The target is an SH3 domain-containing protein from Streptosporangiales, possibly just one domain of it. The site spans strands, loops and short helices, and mixes aromatic, polar and charged side chains.

Target sequence: MAVEDTAQRAVRFDFRVPGVRIFARPDGGPTRQGLGYPGQGFEVDNFAAGAPYTCDWEHGRNVATGVVGWVPSCNTVA

Starting nanobody: EVQLQESGGGLVQAGGSLRLSCAASGSSFRSGRLGWYRQAPGKQREVVAVITSNGQTIYVDSVKGRFTISRDNAKNTVYLQMNSLKPEDTAVYYCNVFGGPGSIGVEWGKGTLVTVSS

In silico complex, binder last:
Amino acid sequence: MAVEDTAQRAVRFDFRVPGVRIFARPDGGPTRQGLGYPGQGFEVDNFAAGAPYTCDWEHGRNVATGVVGWVPSCNTVA
Amino acid sequence: EVQLQESGGGLVQAGGSLRLSCAASGSSFRSGRLGWYRQAPGKQREVVAVITSNGQTIYVDSVKGRFTISRDNAKNTVYLQMNSLKPEDTAVYYCNVFGGPGSIGVEWGKGTLVTVSS
Repeated sequence: MAVEDTAQRAVRFDFRVPGVRIFARPDGGPTRQGLGYPGQGFEVDNFAAGAPYTCDWEHGRNVATGVVGWVPSCNTVA
Repeated sequence: EVQLQESGGGLVQAGGSLRLSCAASGSSFRSGRLGWYRQAPGKQREVVAVITSNGQTIYVDSVKGRFTISRDNAKNTVYLQMNSLKPEDTAVYYCNVFGGPGSIGVEWGKGTLVTVSS
């Protein structure tokens, strides 16, 4: 059970390009949770560093579809 | 060319506080999302906190409630206020742009060492 009072507020980003893949893990593993498209919104609540000289990772929720997962930071805009 | 200079690190006892600063030159500071990162010996660099161009902030779970990222656009500076420090926060701390085109391959600064003793 999540406790709302400890959560940072989700920050609304958006998908930069059509068809951004949303992954279960912050390394682009085999499991894809779904897709994101510009205009749908991506509410970010956490992040992880990527490998050197690669995108970092954002965890969040596609606002339009409800799909939750990790996206490369290079594929979102604030 | 973006130049980044971290400062404010040092040796502090557990429970103590430090404030890190990152001075940036060039235009990427104002237009981008900025992050603090850290790298402990033998570990991969990790994201600690991110601040957007309009001042929204996001933290990793391990530092929520203890660390605060902020920015002063007039001084082209981003800060990390670190409170309630723990030995596991020991690392070299770096700032850089976070995400987006052009943030990949931006040269890292030398970082600033934070050592938290128990």

Residues are numbered sequentially along each chain, without an antibody numbering scheme. All structures and binding changes here are computed predictions, not observations. Each round makes one or more swaps in the parent, the best binder so far, and is compared with it.

## Round 1: position 98

How does predicted affinity change with F98P? It falls. In the parent, this CDR3 phenylalanine lies against the target's F47, D56, E58 and S73. With proline, the complex cannot be placed reliably, perhaps because the broad aromatic surface is gone and the backbone is constrained.

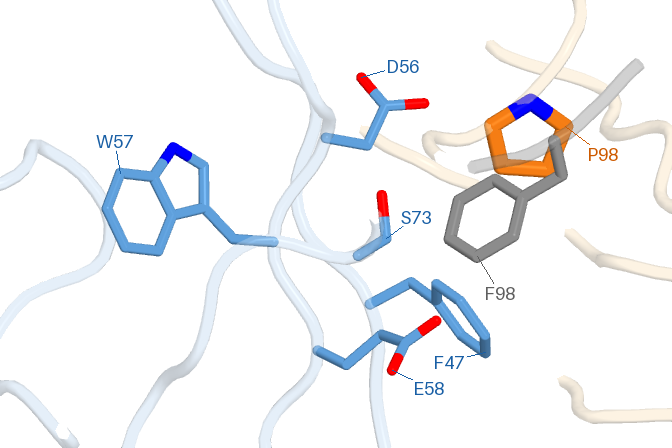
F98P beside the target's F47, D56, W57, E58 and S73, with the old side chain gray, the new one orange and target residues blue. These views use one predicted model apiece and draw its polar contacts as dashes; the text follows the consensus of the predictions, so the two can differ.

## Round 2: position 105

Does G105R make this a weaker binder? No, predicted binding is about the same. Glycine and arginine alike only graze the target's Y53 from CDR3, so the added charge apparently finds no partner. The parent stays.

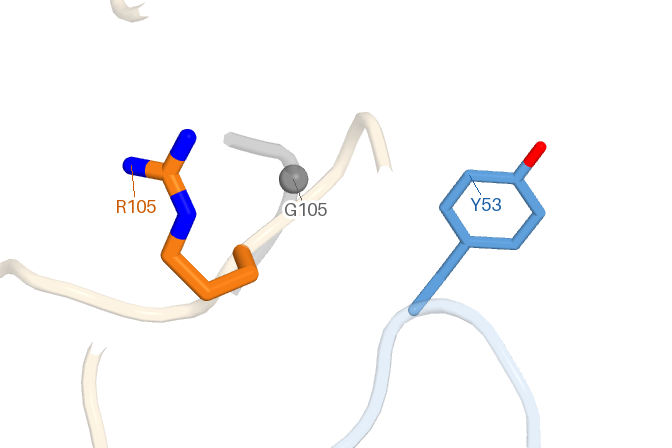
G105R with the target's Y53.

## Round 3: positions 50 and 101

True or false: V50D+P101D costs the binder some binding? True, the predicted loss is large, and no dependable pose emerges. The parent's V50, in CDR2, rests on the target's F47, while its P101, in CDR3, has no lasting contact. A charge against an aromatic ring is a plausible cause, but the swaps cannot be separated.

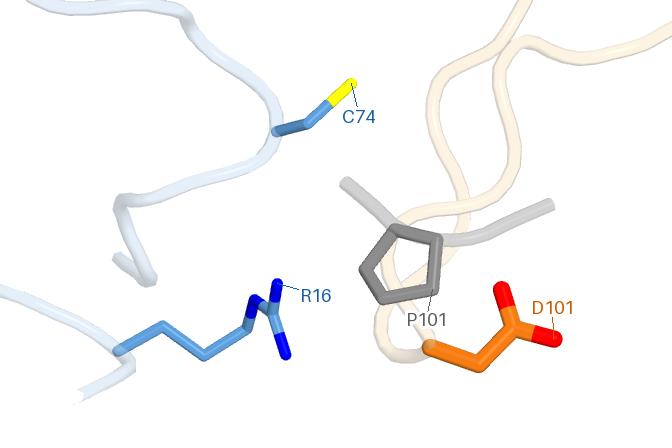
P101D, laid onto the parent's pose, with the target's R16 and C74.

## Round 4: positions 98 and 100

Is binding worse or better with F98Y+G100E? Better, by prediction, and this becomes the parent. Tyrosine keeps phenylalanine's contacts with the target's F47, E58 and S73, loses D56, and adds a hydrogen bond to E58. Where glycine merely brushed the target's S73, glutamate forms a salt bridge with R16.

Either new interaction could explain the gain. It comes even though the binder's Y37 loses its hydrogen bond to the target's D56, and the binder's R33 now sits near the like-charged R16.

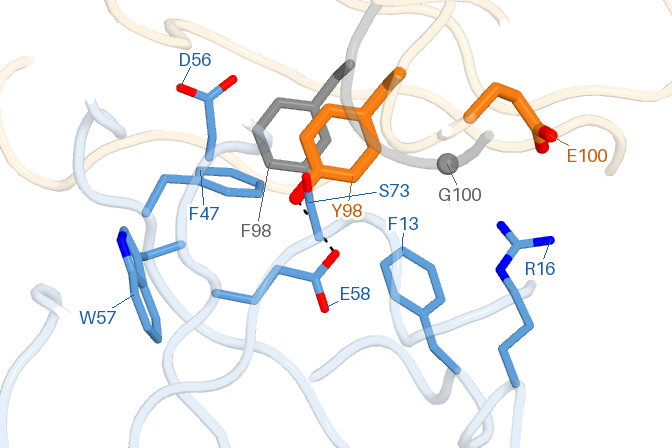
F98Y+G100E among target residues including R16, F47, E58 and S73.

## Round 5: positions 50 and 57

What happens if we go with V50Y+T57M? Predicted binding gets much weaker, and the pose becomes uncertain. In CDR2, V50 meets the target's F47, whereas T57 only skims Q8, R9 and V11. Tyrosine may be too bulky for valine's space, though methionine could contribute too.

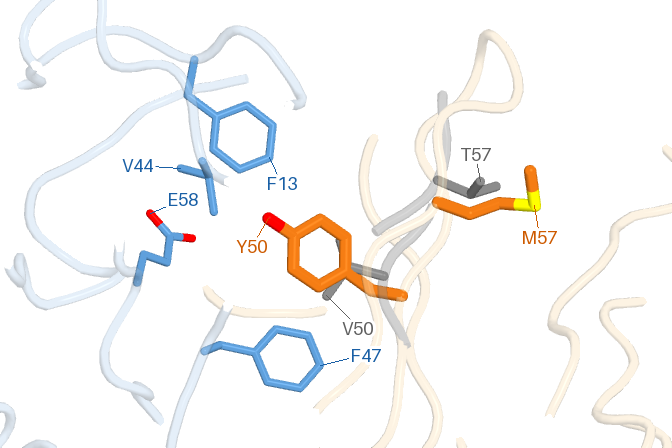
V50Y+T57M with the target's F13, V44, F47 and E58.

## Round 6: position 59

What does Y59W do to predicted affinity? It lowers it. Both residues hydrogen-bond to the target's Q8 through their own backbone in CDR2, so the contacts do not explain the drop.

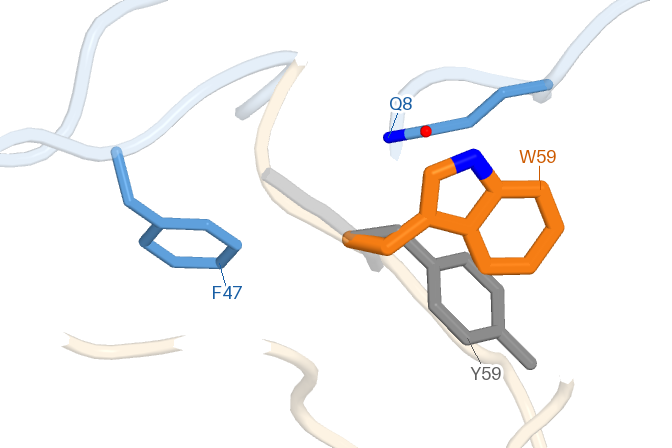
Y59W with the target's Q8 and F47.

## Round 7: position 104

Does I104V weaken the binder? No, modelled binding is essentially unchanged. This CDR3 isoleucine scarcely reaches the target's Y53 in the current parent, and valine makes no regular contact, so there seems little to lose. Isoleucine stays.

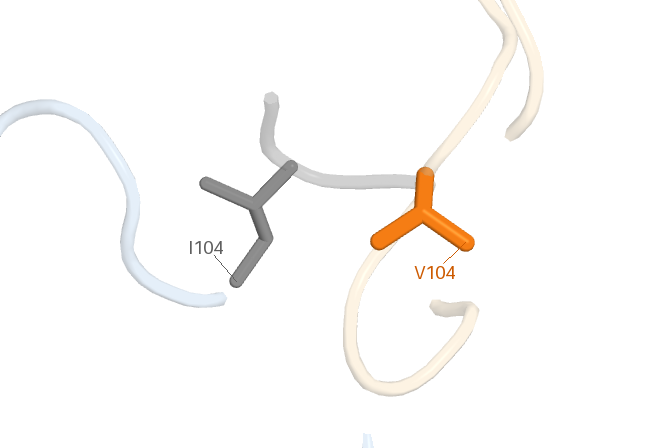
I104V, with the old binder laid onto the new pose and no target residue close enough to draw.

## Round 8: positions 33 and 58

True or false: R33K+I58L gives up binding? True, a great deal in the prediction. From CDR1, R33 lies against the target's F13, V77 and A78, forms a salt bridge with E58, and hydrogen-bonds to T76 and the backbones of S73 and T76. Lysine keeps the salt bridge but loses those hydrogen bonds and the V77 contact.

In CDR2, leucine keeps most of isoleucine's contacts, missing the target's F13. The binder's Y37 regains its bond to the target's D56, without rescuing the design. The likeliest reading is that positive charge alone cannot replace arginine's flat, hydrogen-bonding tip, although I58L may share the cost.

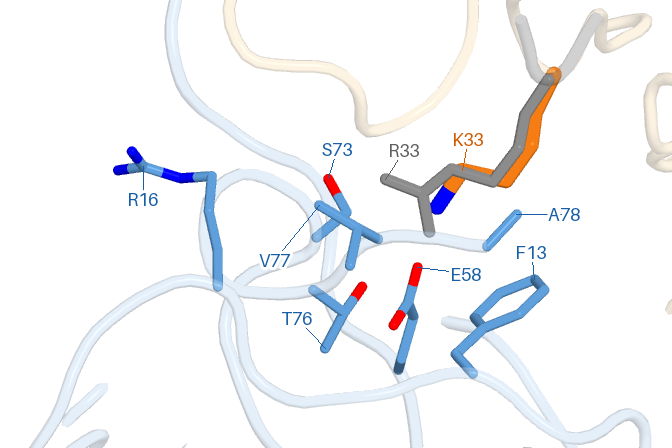
R33K with target residues including F13, E58, S73 and T76.

## Round 9: positions 50 and 98

Is binding worse or better with V50D+Y98L? It is predicted to be far worse, with no trustworthy pose. Both original side chains touch the target's F47. Aspartate brings charge to that nonpolar contact, while leucine lacks the ring and the hydroxyl that bonds to the target's E58. Either could be responsible.

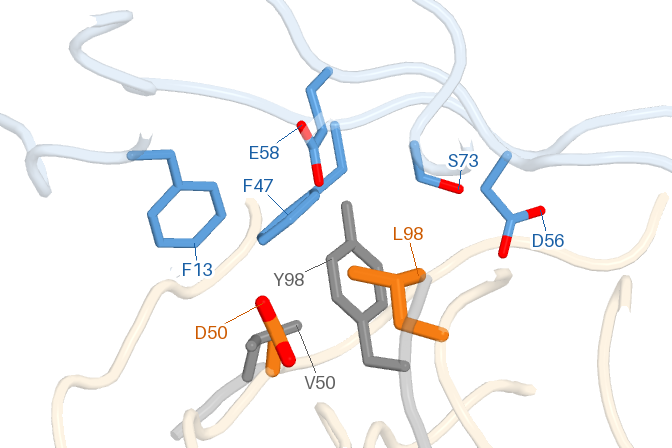
V50D+Y98L with the target's F13, F47, D56, E58 and S73.

## Round 10: positions 33 and 100

What happens with R33F+E100D? Expected binding drops sharply, and the binder finds no settled position. Phenylalanine cannot make arginine's salt bridge or side-chain hydrogen bonds. Aspartate keeps glutamate's charge but may be too short to reach the target's R16.

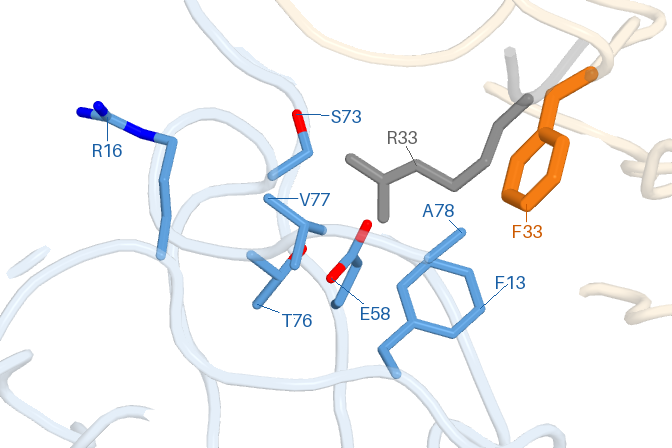
R33F with target residues including F13, R16, E58 and T76.

## Round 11: position 33

How does predicted affinity respond to R33W? It falls steeply. Of arginine's contacts, tryptophan retains only the target's F13. The pose shifts, pulling the binder's V47 off the target's D56 and its I58 off Q8. This lone swap suggests that a large ring cannot stand in for arginine's polar network.

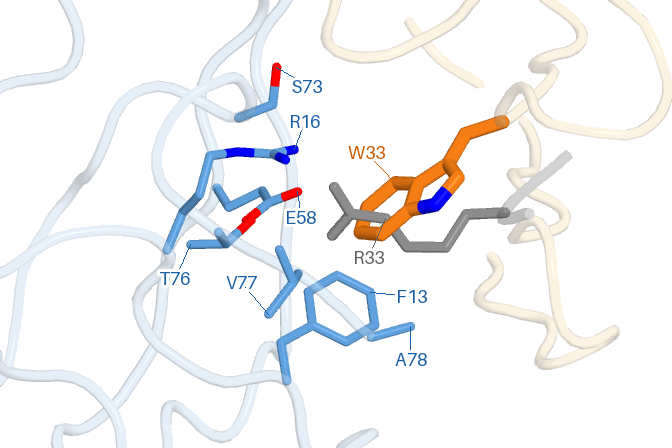
R33W with target residues including F13, E58, S73 and T76.

## Round 12: positions 33 and 59

Does R33E+Y59Q make a weaker binder? Yes, a far weaker one by prediction, with an unreliable pose. Glutamate would face the target's E58 with a like charge, the probable trouble. Position 59 bonds to the target's Q8 through its backbone, which glutamine could also do, but this swap's share is unknown.

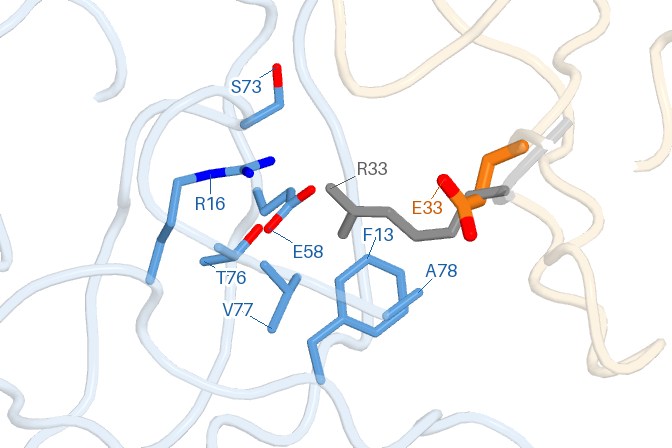
R33E with target residues including R16, E58, S73 and T76.

## Round 13: position 58

True or false: I58T sacrifices binding? False; it gains predicted binding and becomes the parent. Isoleucine touches the target's Q8, V11, F13, V44, D45 and F47. Threonine keeps V11 and F47 and hydrogen-bonds to the backbone of V44.

The binder's V60 now meets the target's F47, while its T52 leaves F13 and its Y59 loses the bond to Q8. A smaller branched side chain, partly polar, may let this edge of the binder settle more comfortably.

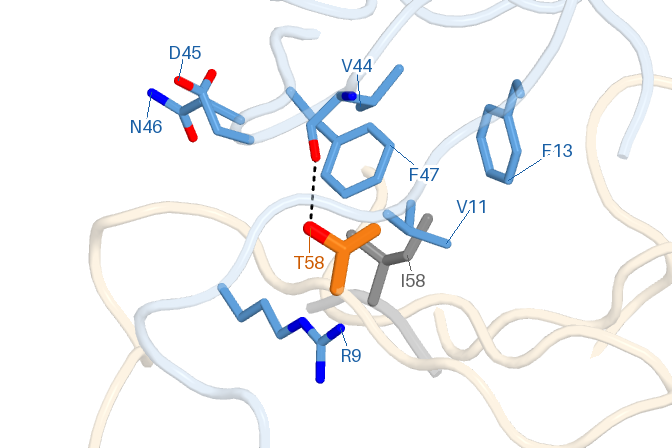
I58T with target residues including V11, F13, V44 and F47.

## Round 14: positions 54 and 101

Is binding worse or better with N54F+P101Q? Much worse in the prediction, which yields no firm pose. N54, in CDR2, has no persistent target contact, but P101 now leans on the target's R16. Losing proline might loosen CDR3, though the added phenylalanine could also be at fault.

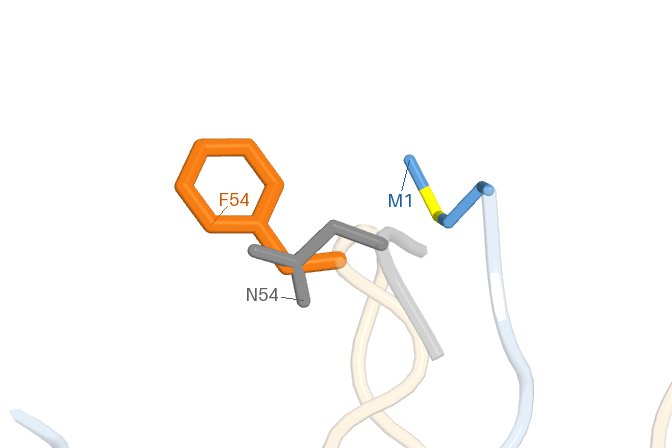
N54F, laid onto the parent's pose, with the target's M1.

## Round 15: position 57

What happens if we choose T57F? Predicted binding improves, and the swap is kept. Threonine hardly reaches the target's V11, whereas phenylalanine lies against R9, plausibly because arginine offers a good surface for a ring.

Elsewhere, the binder's Q44 gains contact with the target's A49, and its Y98 with F13. Its T58 now rests against the target's V44 without the hydrogen bond, so that bond appears dispensable.

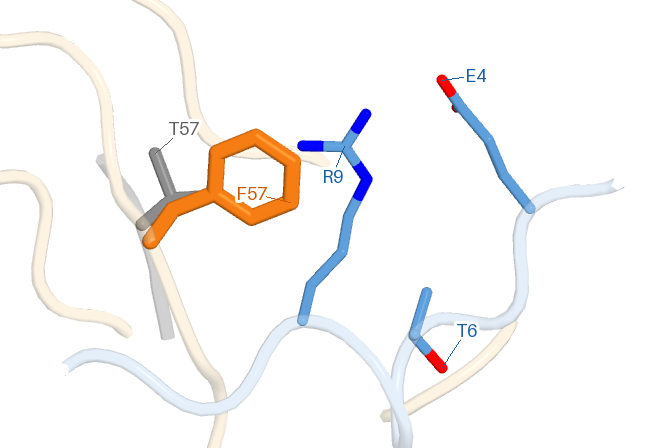
T57F with the target's E4, T6 and R9.

## Round 16: positions 58 and 99

What change in predicted affinity follows T58S+G99H? A large fall. Serine keeps the target's V11 and F47, and trades packing against V44 for a hydrogen bond to its backbone. In CDR3, histidine touches the target's S73 and bonds to D56, but glycine's backbone bond to R16 disappears.

The binder's R33 also loses its bond to the target's S73 backbone, and its Q44 leaves A49, though Y59 gains contact with Q8. Histidine may disturb the arrangement around R33, or threonine's methyl group may be missed. New hydrogen bonds evidently guarantee nothing.

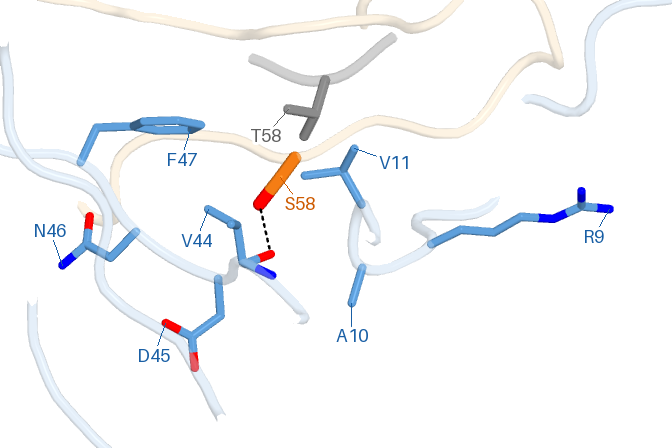
T58S with target residues including V11, V44 and F47.

## Round 17: positions 98 and 100

Does Y98T+E100D leave the binder weaker? Yes, much weaker as modelled, and its placement is unclear. Tyrosine spans the target's F13, F47, E58 and S73, a reach threonine lacks. Aspartate shortens the side chain that pairs with the target's R16. Both are plausible causes.

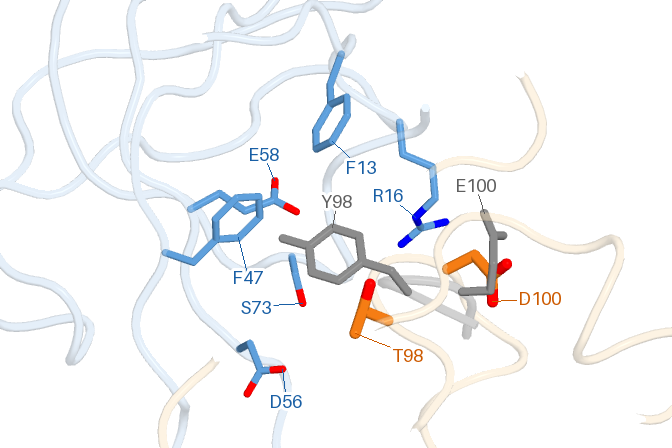
Y98T+E100D with target residues including R16, F47, E58 and S73.

## Round 18: positions 33 and 99

True or false: R33Y+G99H loses binding? True, heavily in the prediction, and no convincing pose remains. Tyrosine lacks arginine's charge and array of hydrogen-bond donors, while histidine adds bulk where glycine's backbone bonds to the target's R16. Their effects cannot be told apart.

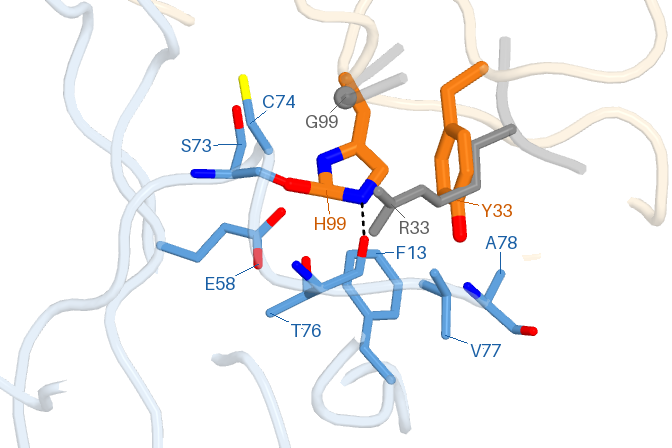
R33Y+G99H with target residues including F13, E58, S73 and T76.

## Round 19: positions 57 and 59

Is binding worse or better with F57Y+Y59F? Predicted binding is better, and both swaps are kept. The ring at 57 moves from the target's R9 to A7 and Q8. At 59, either ring only brushes the target's D45, N46 and F47, with phenylalanine also grazing Q8.

In CDR3, P101 gains the target's C74, and I104 gains Y53 and C74. Meanwhile R33 loses its salt bridge to the target's E58, Y98 stops packing against E58 but keeps its hydrogen bond, and the binder's Q44 leaves A49. The gain may reflect this wider resettling, and neither swap can be credited alone.

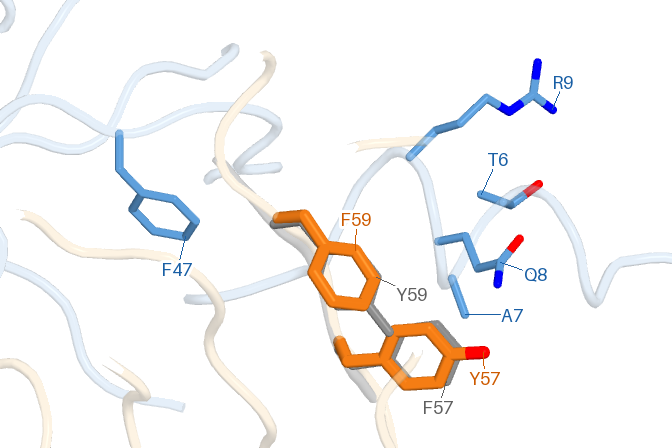
F57Y+Y59F with the target's T6, A7, Q8, R9 and F47.

## What this target wants

The best design is that of round 19, carrying T57Y+I58T+Y59F+F98Y+G100E relative to the start. Its predicted binding is far better, and its interface is modelled with confidence.

Final nanobody: EVQLQESGGGLVQAGGSLRLSCAASGSSFRSGRLGWYRQAPGKQREVVAVITSNGQYTFVDSVKGRFTISRDNAKNTVYLQMNSLKPEDTAVYYCNVYGEPGSIGVEWGKGTLVTVSS

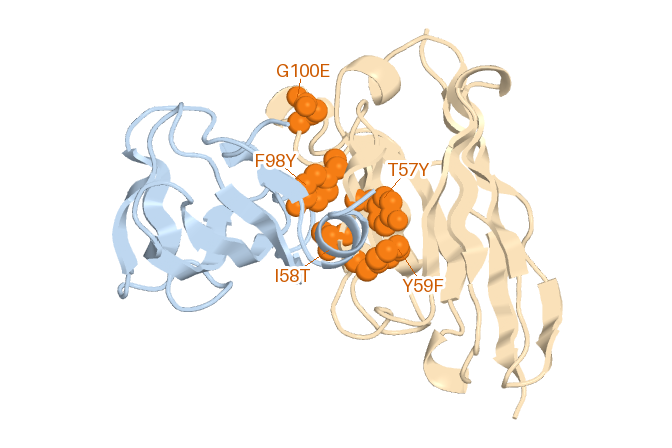
The final complex, with the target pale blue, the binder pale orange and side chains that differ from the start as orange spheres.

The predictions favor arginine at binder position 33, lying against the target's F13, V77 and A78 and hydrogen-bonding to S73 and T76. Those bonds seem more important than its salt bridge, which the best design lacks. Every design replacing it fares far worse, though only tryptophan is tested alone.

In CDR3, they favor an aromatic residue at 98, with tyrosine reaching the target's E58. Glycine at 99, glutamate at 100 and proline at 101 together engage the target's R16. Positions 104 and 105 tolerate the swaps tried, to no predicted benefit.

In CDR2, they favor small, branched side chains against the target's F47, valine at 50 and threonine at 58, plus an aromatic ring at 57 facing the target's A7 to R9. They argue against tryptophan at 59 and proline at 98. More tentatively, since the evidence comes from paired swaps, they advise avoiding charge or bulk at 50, nonaromatic replacements at 98, histidine at 99 and a shorter acid at 100.